Client: The target is a 14-3-3 domain-containing protein from Nematocera: MSSVDKEELVQKAKLAEQSERYDDMAQAMKSVTETGVELSNEERNLLSVAYKNVVGARSFIEREAKKIFLAL

The starting minibinder is: SNFEKEIIKALFPGNDADKALKIMKKYARRFKRKIKKGKNPEETLRETVKKALKEFKENGLKVDDPRDLVAAILILAGEQ

A model of the two together, with the target as the first chain:
Amino acid sequence: MSSVDKEELVQKAKLAEQSERYDDMAQAMKSVTETGVELSNEERNLLSVAYKNVVGARSFIEREAKKIFLAL
Amino acid sequence: SNFEKEIIKALFPGNDADKALKIMKKYARRFKRKIKKGKNPEETLRETVKKALKEFKENGLKVDDPRDLVAAILILAGEQ
């Protein structure tokens, strides 16, 4: 593993978010998790945002959650 | 993996991350298997989330937003 700086990866993820390059954002944040260091709340937010976008349309997730929420 | 644990911590903050991860990995694997067998993705996801939510409640785990259960299943299924 390289000695890539965690702060550099987090900055890369933020730039990718601004450009809506969620695959790049997710790759950067996954690399942060692979350093083994526990993530801060900001870093966890970036990780979740990136992967929620990668796994599909937000509208699909929202429709399914709404159906489940109404059944509770 | 550490990635999977951090995803769980991000989606289900304030919970026992190891327990939440074990439950969500189980349901993500079941979801993926059912989709591979040709089951309807939307129906399967809904059923899987309902079961996962029930198991969270039975284990004292809290879910702020059911969309996070959907996200966890999809993210973890993509990692398998």

Consultant: Every structure and effect on binding here is computed, not measured.

Client: Does M24A/L74R leave the binder binding better or worse than the starting design?

Consultant: Better, by prediction, so both replacements stay. On binder helix 4, R74 keeps leucine's contact with target V55 and adds a hydrogen bond to its backbone. Position 24, on helix 2, makes no lasting contact either way, so the new bond is a plausible but unproven cause.

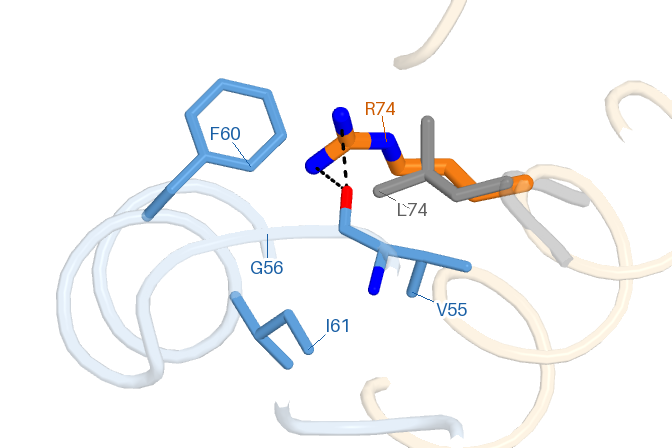
L74R beside target V55, G56, F60 and I61, with the old side chain gray, the new one orange and target residues blue. Dashes in these pictures mark polar contacts in a single prediction; the text counts only contacts that most of the models share.

Client: What's the likely effect of R67E?

Consultant: A predicted gain in binding, and it is kept. On helix 4, R67 only grazes target E62, and E67 has no stable partner, so the contacts don't explain the gain.

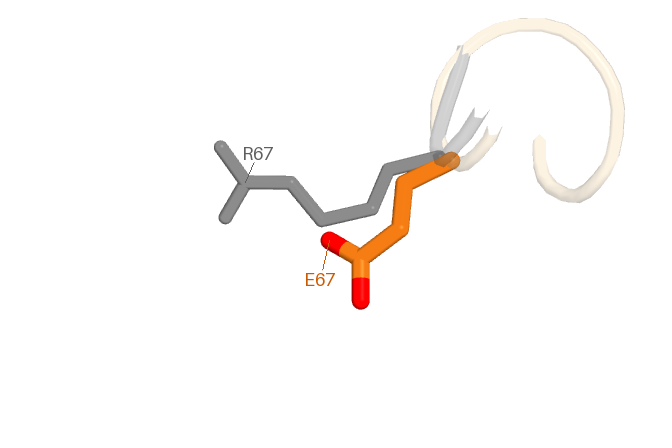
R67E, with the old binder laid onto the new pose and no target residue near enough to draw.

Client: Could N2V/A10D/R74N/E79Y weaken the interaction?

Consultant: Yes, predicted binding falls sharply, with no reliable placement on the target. The original residues hydrogen-bond to the backbones of target T33 and V55, touch R44 and form a salt bridge with K30. Disturbing any of these could be responsible.

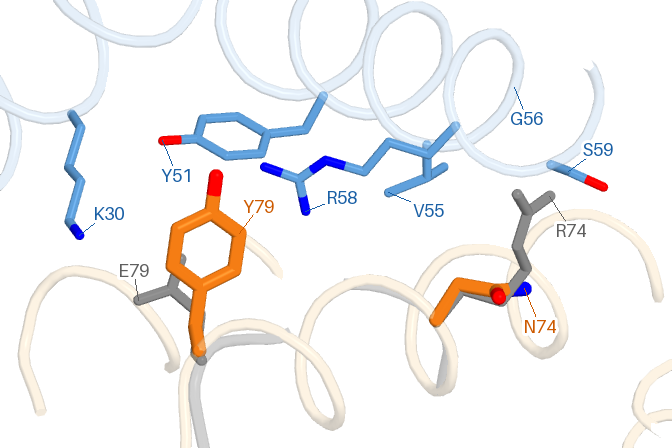
R74N/E79Y laid onto the earlier design's pose, near target K30, Y51 and V55.

Client: Is E6N/A10Y/E42Q/R74L better or worse than the best design so far?

Consultant: Far worse in the prediction, and its binding position is uncertain. It removes the charge binder E6 pairs with target R44, adds bulk at A10 beside that arginine, and gives up R74's hydrogen bond. E42 has no regular contact to lose. The effects can't be separated.

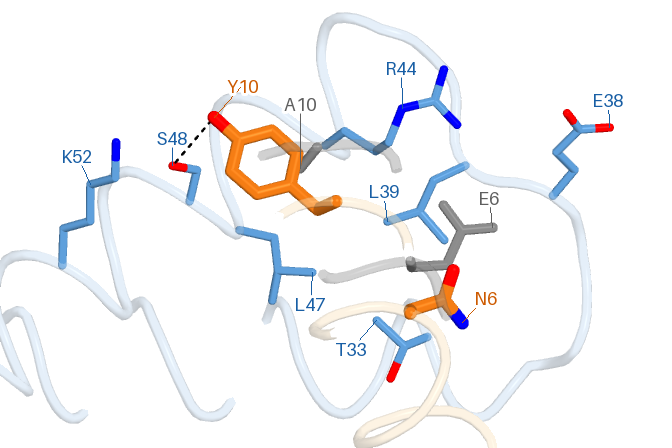
E6N/A10Y near target T33, L39, R44 and S48.

Client: What should I expect from K9W/A10E?

Consultant: A large computed loss, with no dependable bound structure. K9 and A10, on helix 1, both rest against target R44. Removing lysine's repulsion and offering an acid sounds attractive, but the larger side chains may not fit.

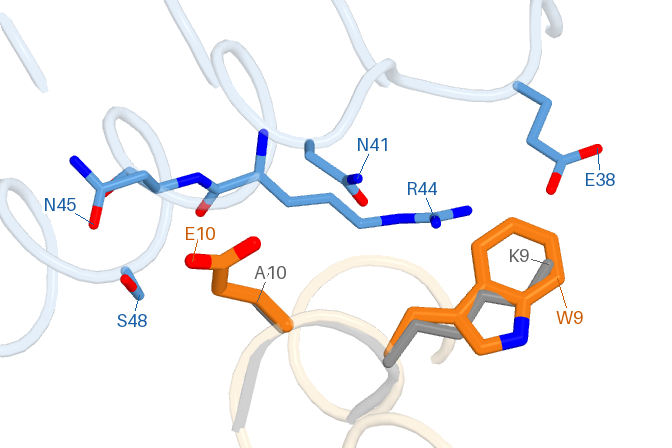
K9W/A10E laid onto the earlier design's pose, near target E38, R44 and S48.

Client: Could F3Y/R74S weaken binding?

Consultant: Yes, it is predicted to weaken greatly, and the complex can't be modelled with confidence. Binder F3, on helix 1, nestles among target K30, T33, L47 and Y51. Tyrosine adds a hydroxyl there, while serine probably can't reach the backbone of target V55 as R74 does. Either could matter.

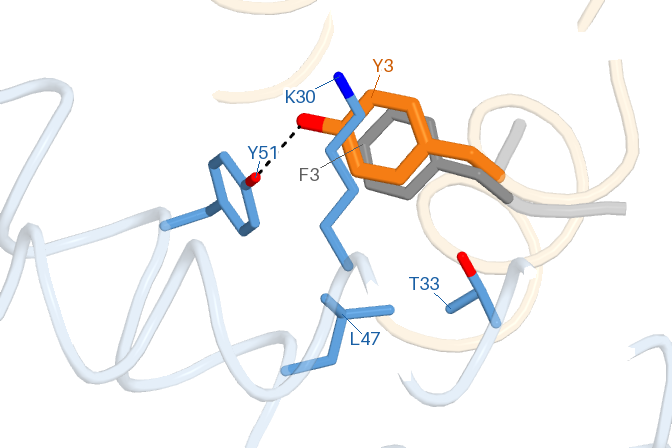
F3Y among target K30, T33, L47 and Y51.

Client: Tell me whether I7L/A71T binds better or worse.

Consultant: Better, as modelled, and this becomes the best design so far. L7 keeps isoleucine's contacts with target L47 and Y51. On helix 4, A71 touches target K52, whereas T71 meets Y51 and V55, perhaps covering that nonpolar patch more fully. Binder R74 also gains a salt bridge with target E62 and loses its bond to the V55 backbone, while F3 leaves target L47. Neither replacement can take sole credit.

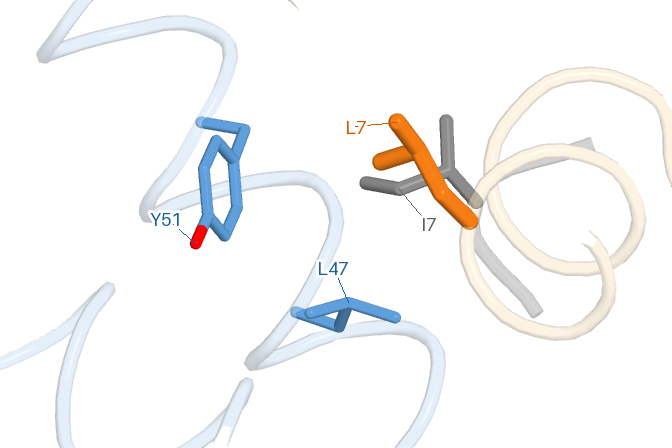
I7L beside target L47 and Y51.

Client: What's the likely effect of R74L alone?

Consultant: A loss in predicted binding. R74 touches target V55, hydrogen-bonds to S59 and pairs with E62; leucine just leans on target F60. In this setting, that packing apparently doesn't repay what is lost.

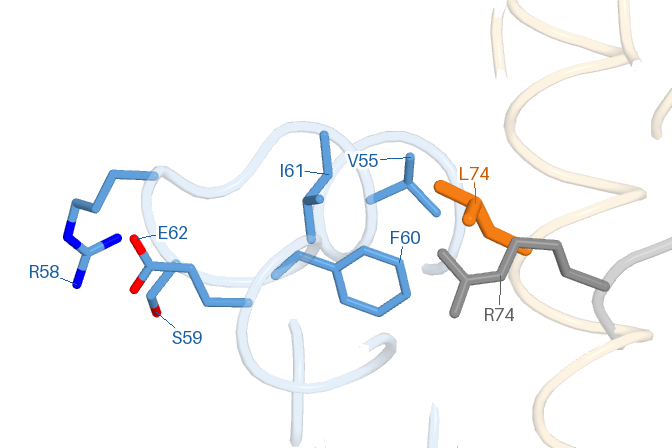
R74L near target V55, S59, F60 and E62.

Client: Might E6I/D68W weaken the interaction?

Consultant: Yes, the expected loss is large. I6 still touches target T33 and L39, and W68, on helix 4, lies against S48 and K52, but the salt bridges to target R44 and K52 disappear. The binder shifts, gaining some packing while its N2 loses a hydrogen bond to target T33. Nonpolar side chains may serve those charged partners poorly.

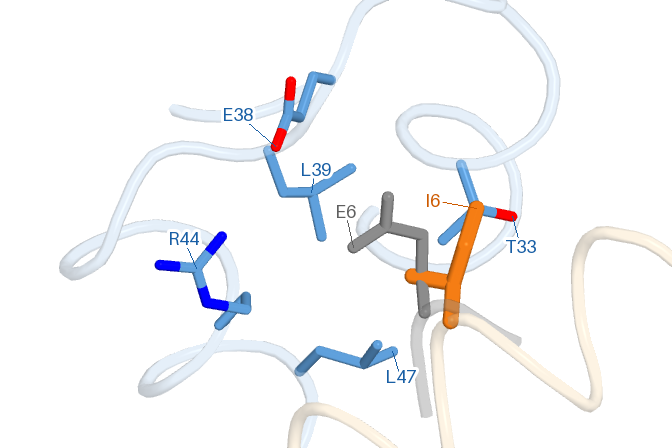
E6I near target T33, L39 and R44.

Client: Does K9L/A10I come out better or worse?

Consultant: Much worse, by prediction. L9 nearly loses target R44, while I10 reaches beyond it to L47 and S48. Meanwhile binder L7 comes off target L47 and Y51, and binder L11 off K52. Bulk at position 10 may prop helix 1 away.

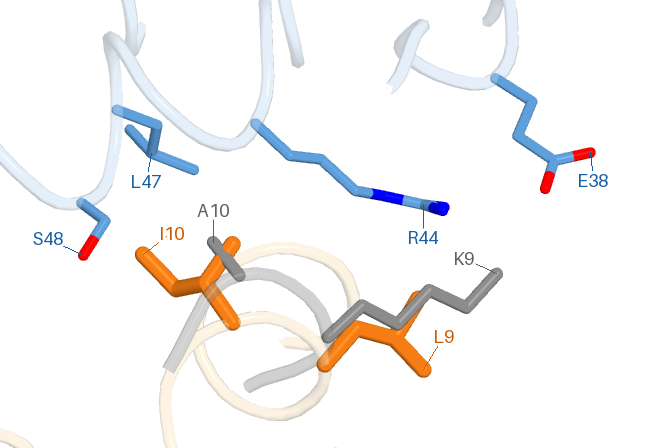
K9L/A10I near target E38, R44, L47 and S48.

Client: What is F3N/E6Q likely to do?

Consultant: Reduce predicted binding steeply. N3 hydrogen-bonds to target T33 but lacks the ring's contacts with K30 and Y51, and binder L7 loses target L47. Q6 trades the salt bridge with target R44 for a hydrogen bond to E38, which binder K9 now pairs with too. I suspect the missing ring, though this candidate doesn't isolate it.

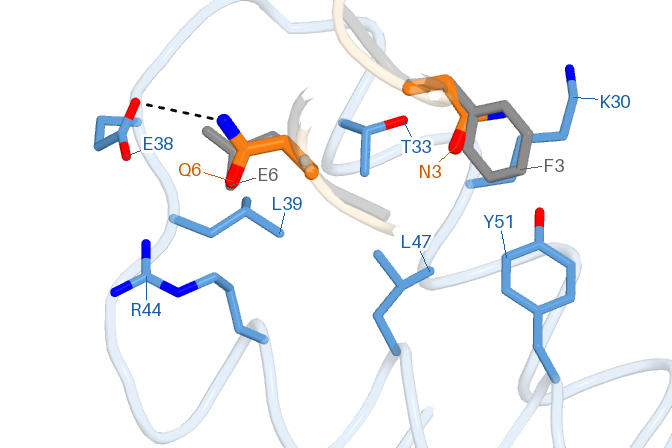
F3N/E6Q near target K30, T33, E38, R44 and Y51.

Client: Could F3Y by itself weaken binding?

Consultant: Yes, severely, in the prediction. Y3 retains target K30 and Y51 and even hydrogen-bonds to Y51, yet loses contact with T33. The site seems to accommodate the hydroxyl poorly.

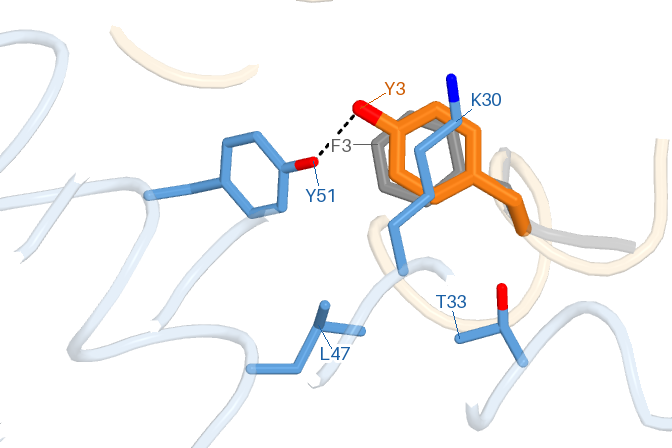
F3Y beside target K30, T33, L47 and Y51.

Client: Is binding better or worse with L11P?

Consultant: It is predicted to be far worse, with no trustworthy docked arrangement. L11 touches target K52 from helix 1. Proline lacks the backbone hydrogen a helix uses, so it may distort this segment as well as remove the contact.

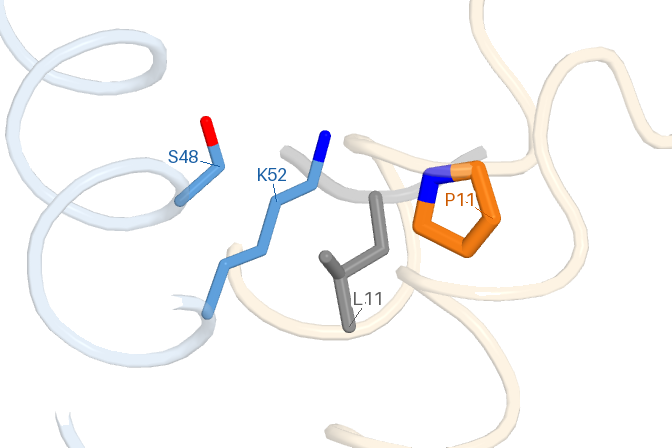
L11P laid onto the earlier design's pose, near target S48 and K52.

Client: What's the likely effect of N2T/F3I?

Consultant: A large drop in computed binding. T2 touches target T33 without asparagine's hydrogen bond to its backbone. I3 keeps the ring's partners and adds target L47, while binder E6 loses T33 and K9 gains target E38. The lost bond or the lost flat ring could be the cause.

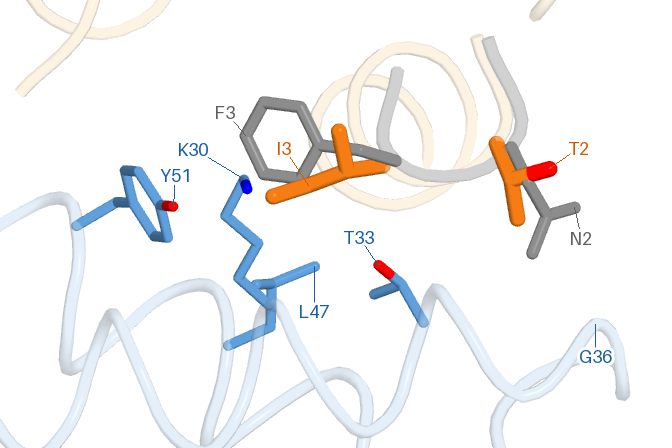
N2T/F3I near target K30, T33, L47 and Y51.

Client: Could E6Q/K25L/K32Y/R74A weaken the interaction?

Consultant: Unlikely; it is predicted to strengthen it, and all four replacements carry forward. Q6 exchanges a salt bridge for hydrogen bonds to target E38, R44 and the L39 backbone. Nearby, binder N2 gains target G36 and the V37 backbone, and K9 pairs with E38. On helix 2, Y32 newly reaches target I68, while position 25 stays out of contact. A74 keeps only target V55.

A neutral amide may suit a spot between opposite charges, although no replacement is isolated. Evidently the design can do without arginine at 74, and E6Q need not have caused the earlier loss with F3N.

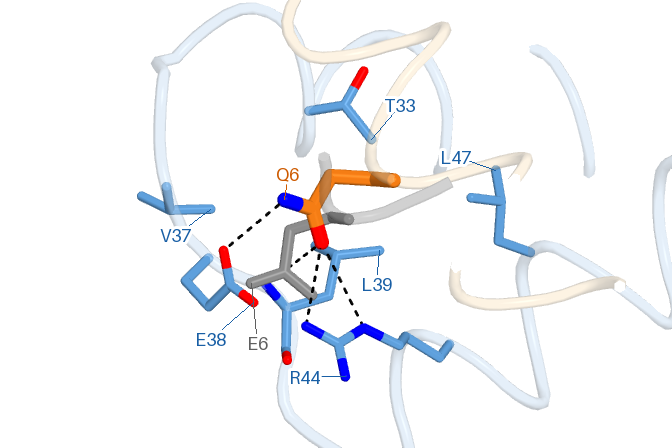
E6Q among target T33, E38, L39 and R44.

Client: On this new background, is F3Y better or worse?

Consultant: Again far worse, as computed. Y3 keeps target K30, T33 and Y51 and adds a hydrogen bond to Y51, so the contacts don't account for it. The cost of taking a hydroxyl out of water is one possibility.

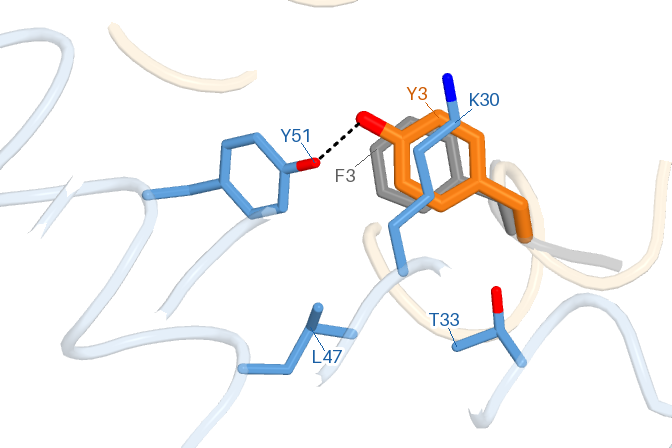
F3Y with target K30, T33, L47 and Y51.

Client: What would A10S/V70N do?

Consultant: Make no real difference to predicted binding, so the best design so far stands. S10 keeps target R44 and adds L47, apparently being small enough to fit. Position 70, on helix 4, only brushes target V55 with either side chain.

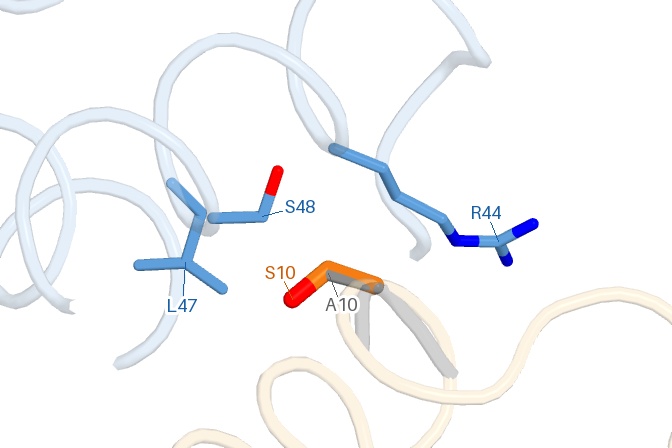
A10S beside target R44, L47 and S48.

Client: Could Q6M/L7V weaken binding?

Consultant: Yes, a large loss is expected. M6 still touches target T33 and L39 but forfeits glutamine's hydrogen bonds. The shorter V7 loses target Y51 and scarcely reaches L47. Binder N2 also loses target G36 and V37, and I75 loses F60. Both replacements may contribute.

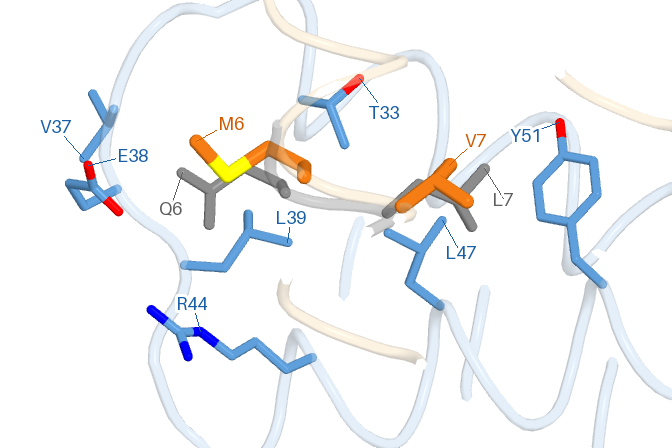
Q6M/L7V near target E38, L39, R44, L47 and Y51.

Client: Which design is best overall?

Consultant: The one carrying E6Q/I7L/M24A/K25L/K32Y/R67E/A71T/L74A, predicted to bind far better than the start, with a confidently modelled interface: SNFEKQLIKALFPGNDADKALKIALKYARRFYRKIKKGKNPEETLRETVKKALKEFKENGLKVDDPEDLVTAIAILAGEQ

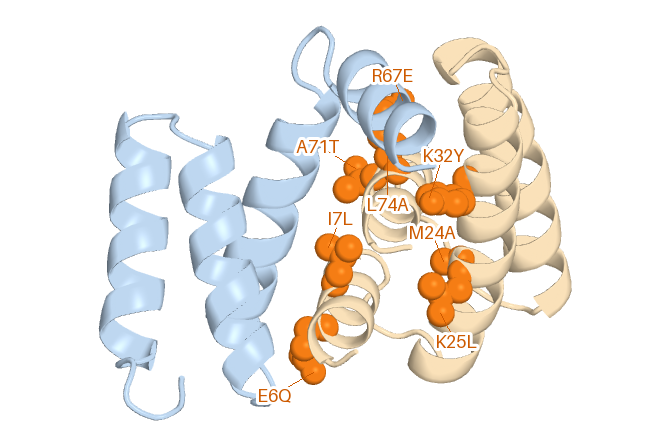
The whole final complex, with the target pale blue, the binder pale orange and side chains that differ from the start as orange spheres.

Client: What does this target want from a binder?

Consultant: The predictions favor a closely fitted helix 1: phenylalanine at 3 against target K30, T33 and Y51, a leucine-sized side chain at 7 against L47 and Y51, and a small residue at 10 beside R44. Amides at binder positions 2 and 6 supply hydrogen bonds around the target loop from G36 to L39.

On helix 4, binder T71, A74 and I75 cover the patch around target V55, while the acids D68 and E79 pair with target K52 and K30. On helix 2, Y32 adds packing against target I68.

The clearest things to avoid are tyrosine at 3, proline at 11 and, less severely, leucine in place of arginine at 74. Candidates with several replacements also argue, less directly, against bulk at 10, nonpolar residues at 6, shortening 7 and giving up those two acids.